Interviewer: What is the target?

Designer: It is the bacterial UPF0102 protein GYA72_05370, or possibly one domain of it. The site combines a helical face with nearby strands and a loop.

Interviewer: The target sequence is: MENKSKILTGKKGEKIAIEYLKKNGYHIKEINFRCPLGELDIVAREKKTIVFVEVKTRYSIKSGYPEQSVNFRKQRKLSQLAQWYMQKNKITEQSARFDVVAITLDKQCVDIKLIKNAFDFID

The starting nanobody is: DVQLVESGGGLVQPGGSLRLSCAASGRTDGIGAIGWFRQAPGKAREFVVAIVFDVTINDAVSLEGRFTISRDNAKNTVYLQINSLRPEDTAVYYCASLDSGTFSPESMKKNADYWGQGTLVTVSS

Where do they meet?

Designer: Numbering runs sequentially along each chain. The binder's CDR2 covers the target helix around I16 and reaches V110, while CDR3 lies along target residues Q108 to D111. All structures and binding effects here are computed, not measured.

Interviewer: What does T102I+S104T do in CDR3?

Designer: Binder T102 hydrogen-bonds to target D111, and S104 rests on target C109. The pair is predicted to be neutral. I102 trades those bonds for packing on D111 and T104 keeps C109, so the bonds seem dispensable. The start remains the baseline.

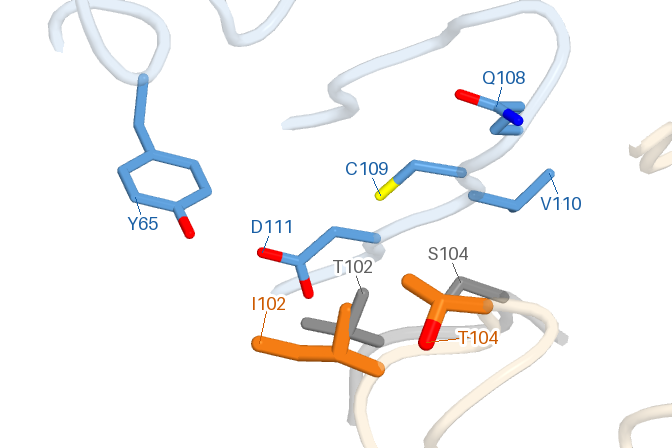
T102I+S104T near target C109 and D111, with old side chains gray, new ones orange and target residues blue. The close-ups each come from a single predicted structure, whose polar contacts are dashed; the text follows the consensus of the predictions, so the two can differ.

Interviewer: And T102F+F103Y?

Designer: Beside T102, binder F103 packs on target V110 and pairs with its backbone. This variant gives a predicted gain and becomes the baseline. F102 covers C109 and D111, and Y103 keeps the backbone bond. Binder I57 also reaches target C109, D99 forms a salt bridge with K23, and G101 pairs with the I112 backbone. CDR3 may sit better along the strand, though neither replacement can be credited alone.

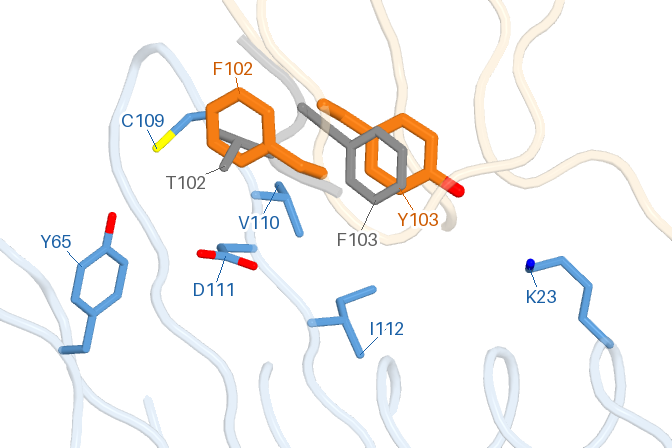
T102F+F103Y with target K23, C109, V110, D111 and I112.

Interviewer: What about V55H in CDR2?

Designer: V55 sits against target I16 and V110. With histidine, predicted affinity is higher, and the replacement is carried forward. H55 packs on target Y59, L105 and V110 and hydrogen-bonds to the D106 backbone, although binder D54 stops packing on K15. A polar ring probably suits a spot offering both hydrophobic surface and a backbone partner.

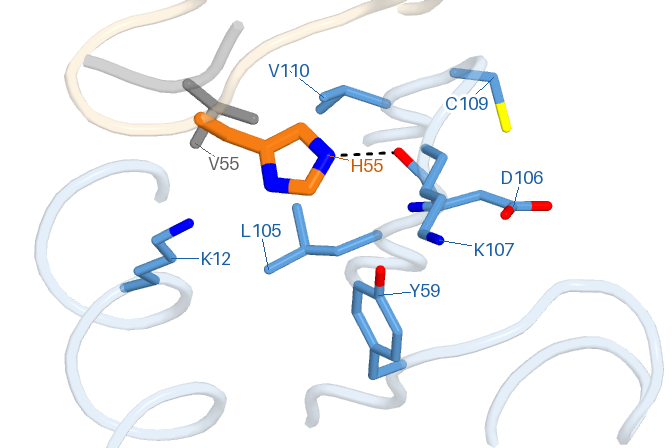
V55H among target Y59, L105, D106 and V110.

Interviewer: How does H55E+F102T fare?

Designer: It replaces that histidine and the ring covering target C109 and D111. The predicted loss is large, and no reliable pose emerges. Removing both rings may cost too much packing.

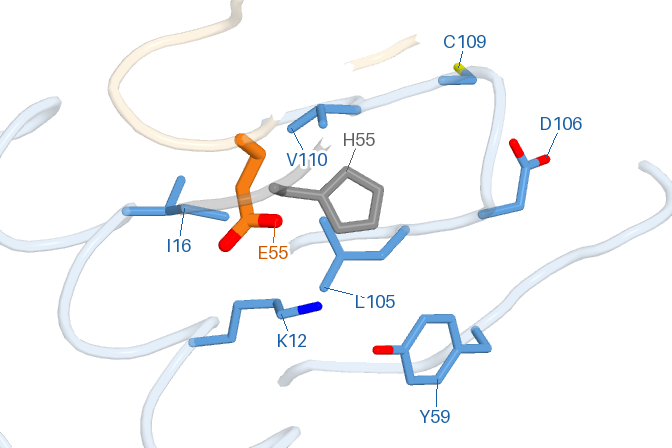
H55E near target Y59, L105, D106 and V110.

Interviewer: What happens with T56Y+F102P?

Designer: Binder T56 only grazes target D106 and K107, while F102 covers C109 and D111. This variant is much less likely to bind, by the model. Both new residues make scant contact, and the D99 salt bridge and G101 backbone bond disappear. Proline may distort CDR3.

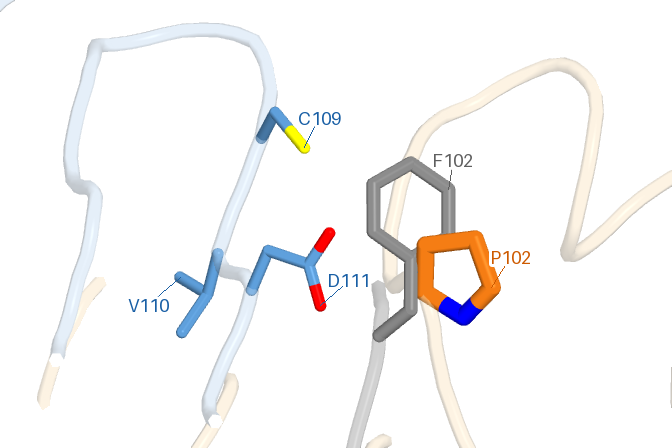
F102P beside target C109, V110 and D111.

Interviewer: Consider D54Y+I57L+D99P.

Designer: Binder D54 brushes target K12 and K15, I57 packs along Q108 to V110, and D99 pairs with K23. The combination is predicted to be strongly deleterious. Y54 packs on K15 and E19 and L57 keeps the old partners, but P99 has no lasting contact. The lost charge pair is one plausible cause.

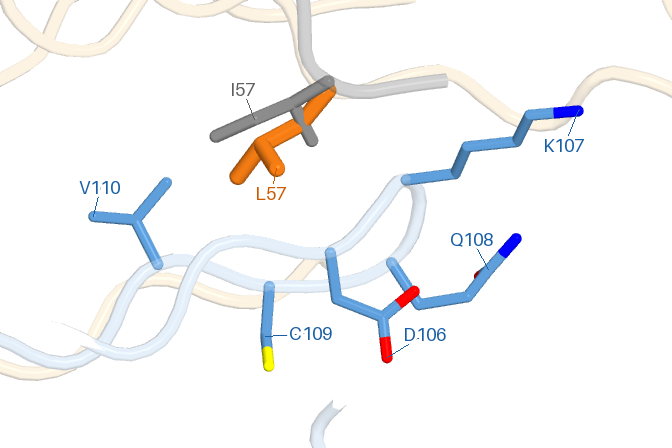
I57L beside target Q108, C109 and V110.

Interviewer: And F53W+S100E?

Designer: Binder F53 lies on target I16 and E19, while S100 skims Y20 and K23. Predicted affinity is far lower, with no dependable pose. Tryptophan might crowd the helix, but glutamate could equally be responsible.

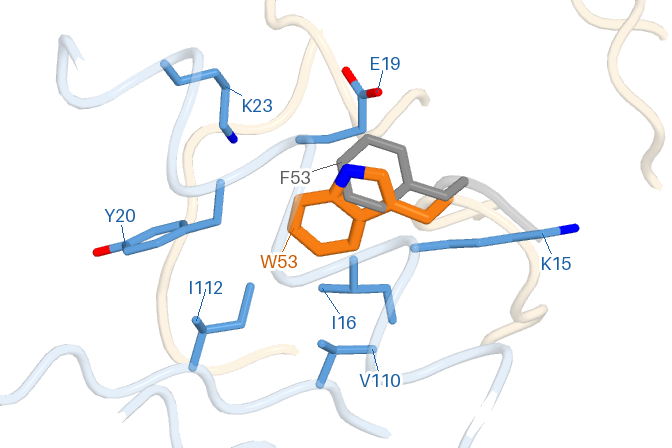
F53W, laid onto the baseline pose, near target I16, E19 and Y20.

Interviewer: What does F102Y+S104L bring?

Designer: F102 covers target C109 and D111, and S104 now just grazes Q108 and C109. A large predicted loss follows. The model settles on no pose, so contacts cannot explain it.

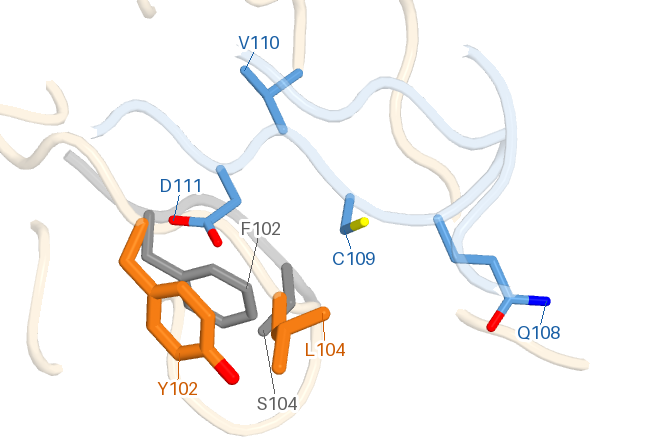
F102Y+S104L along target Q108 to D111.

Interviewer: What about D99S alone?

Designer: D99 packs against target K23 and forms the salt bridge. Serine is predicted to be deleterious. It keeps only a backbone hydrogen bond to K23, and binder F102 slips off C109. This single replacement suggests that the negative charge helps anchor CDR3.

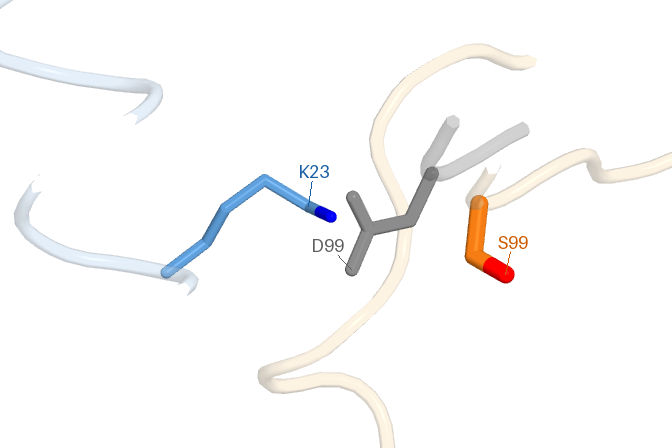
D99S beside target K23.

Interviewer: And G30Y in CDR1?

Designer: G30 hardly reaches target K23. Predicted affinity is about unchanged, so the baseline stays. Tyrosine hardly reaches it either, and apparently finds no useful surface.

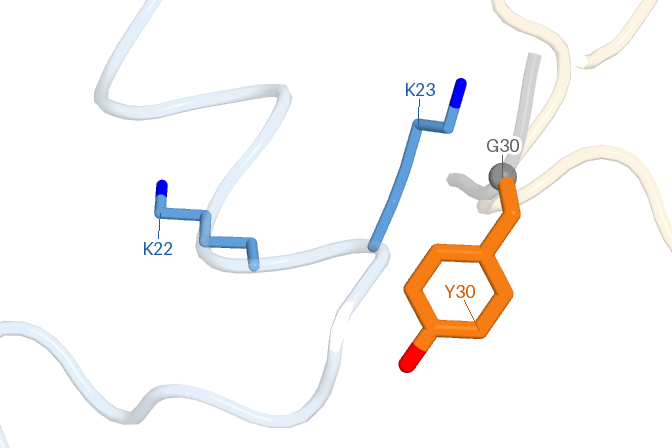
G30Y near target K22 and K23.

Interviewer: How does G32P+F102L+Y103F do?

Designer: Binder G32 brushes target K23, and F102 covers C109 and D111. In this baseline Y103 hydrogen-bonds to K23 as well as holding V110. The predicted loss is large. P32 packs on K23 and F103 keeps V110, but L102 misses C109, I57 leaves V110, and G101 loses its I112 bond. The fit along the strand seems to loosen, for which either leucine or proline could be responsible.

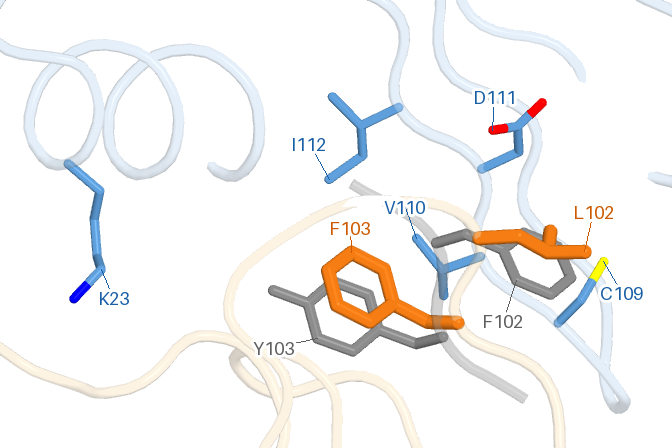
F102L+Y103F with target K23 and C109 to I112.

Interviewer: And G32S+Y103F+P105E?

Designer: G32 and Y103 begin as just described, and binder P105 skims target Q108. This set is predicted to be neutral and is not kept. S32 hydrogen-bonds to K23, F103 holds V110, and E105 stays peripheral. The tyrosine hydroxyl looks expendable, unless serine compensates for it.

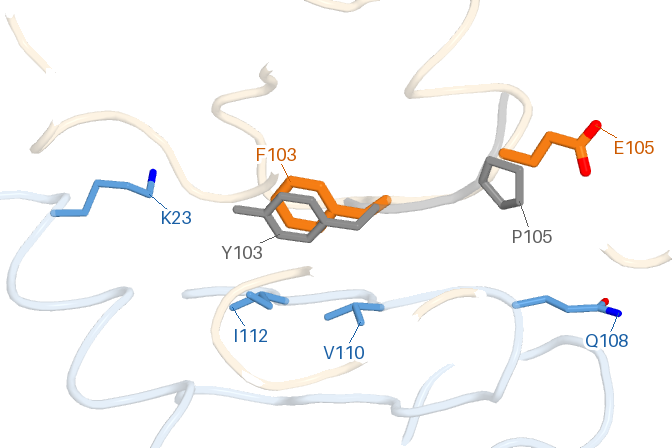
Y103F+P105E near target K23, Q108 and V110.

Interviewer: What of D54K+D99N+Y103L?

Designer: D54 lies near target K12 and K15, D99 and Y103 both bond to K23, and Y103 also holds V110. By the model, the variant is far less likely to bind, and its pose is unresolved. Removing two acids and adding a lysine probably suits this lysine-rich helix poorly.

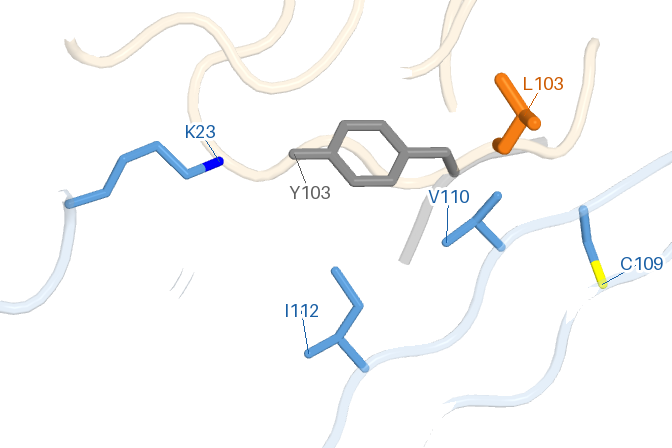
Y103L, laid onto the baseline pose, near target K23 and V110.

Interviewer: What does S100N+F102Y do?

Designer: S100 lightly touches target Y20 and K23, and F102 covers C109 and D111. Predicted affinity is lower. N100 makes no persistent contact, while Y102 keeps both partners, so the contacts offer little explanation.

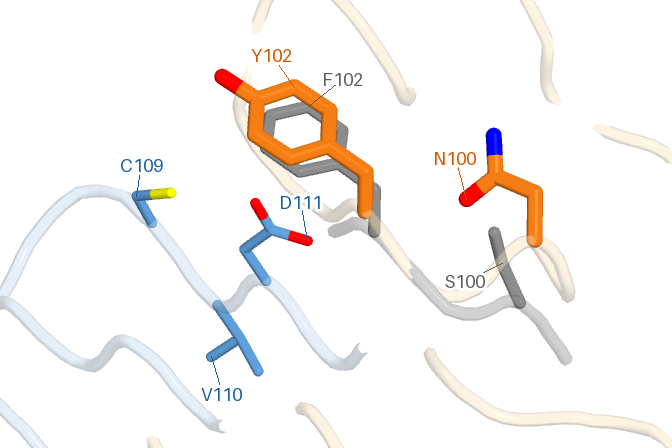
S100N+F102Y with target C109, V110 and D111.

Interviewer: And N58Q+S100P?

Designer: Binder N58 pairs backbone to backbone with target K107, and S100 skims the helix. The pair is predicted to be strongly deleterious, leaving no trustworthy pose. Glutamine could in principle keep a backbone bond, so proline's rigidity is a suspect, though unproven.

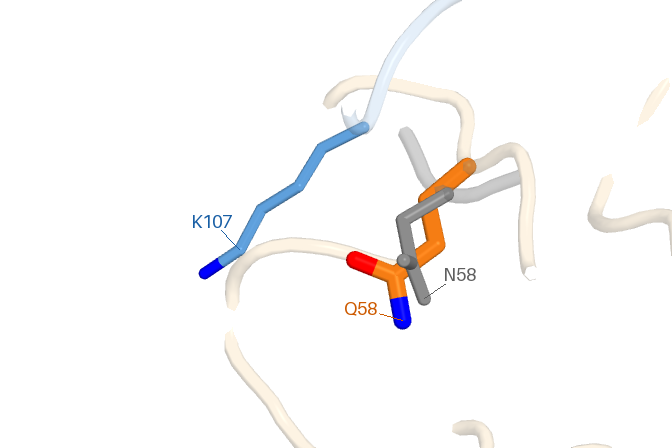
N58Q beside target K107.

Interviewer: How about G32A+F53Y+Y103F?

Designer: G32 brushes target K23, F53 lies on I16 and E19, and Y103 engages K23 and V110. There is a predicted gain, and this becomes the baseline. A32 and Y53 keep the old contacts, F103 holds V110 without the K23 bond, and binder G30 gains a backbone hydrogen bond to K23. CDR1 may settle better against the helix, but the credit cannot be divided.

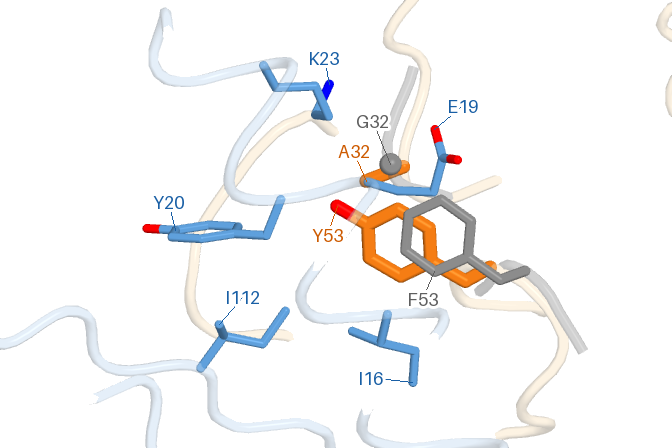
G32A+F53Y near target I16, E19, Y20 and K23.

Interviewer: Which design comes out best overall?

Designer: That one, with this sequence: DVQLVESGGGLVQPGGSLRLSCAASGRTDGIAAIGWFRQAPGKAREFVVAIVYDHTINDAVSLEGRFTISRDNAKNTVYLQINSLRPEDTAVYYCASLDSGFFSPESMKKNADYWGQGTLVTVSS

It carries G32A+F53Y+V55H+T102F, with position 103 back to phenylalanine. Its predicted affinity is far higher than the start's, and the modelled interface is moderately confident.

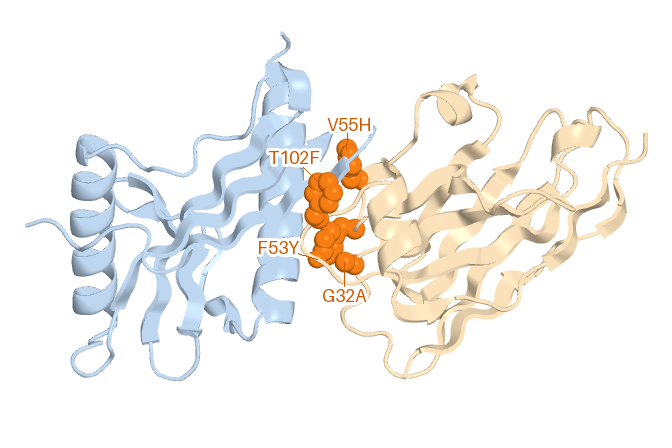
The final complex, with the target pale blue, the binder pale orange and side chains that differ from the start as orange spheres.

Interviewer: So what does this target want from a binder?

Designer: The predictions favor histidine at binder position 55, packing on target Y59, L105 and V110 and bonding to K12 and the D106 backbone. They also favor aspartate at 99 opposite K23. These two have support from single replacements.

On weaker evidence, they favor phenylalanine at 102 over target C109 and D111, and phenylalanine or tyrosine at both 53, on I16 and E19, and 103, on V110. Hydrophobic V52 and I57 add packing around V110, while backbone bonds join binder 58, 101 and 103 to target K107, I112 and V110.

They disfavor removing the charge at 99. Replacing S100, introducing prolines and adding positive charge near the helix lysines also look risky, although those appear only in combinations.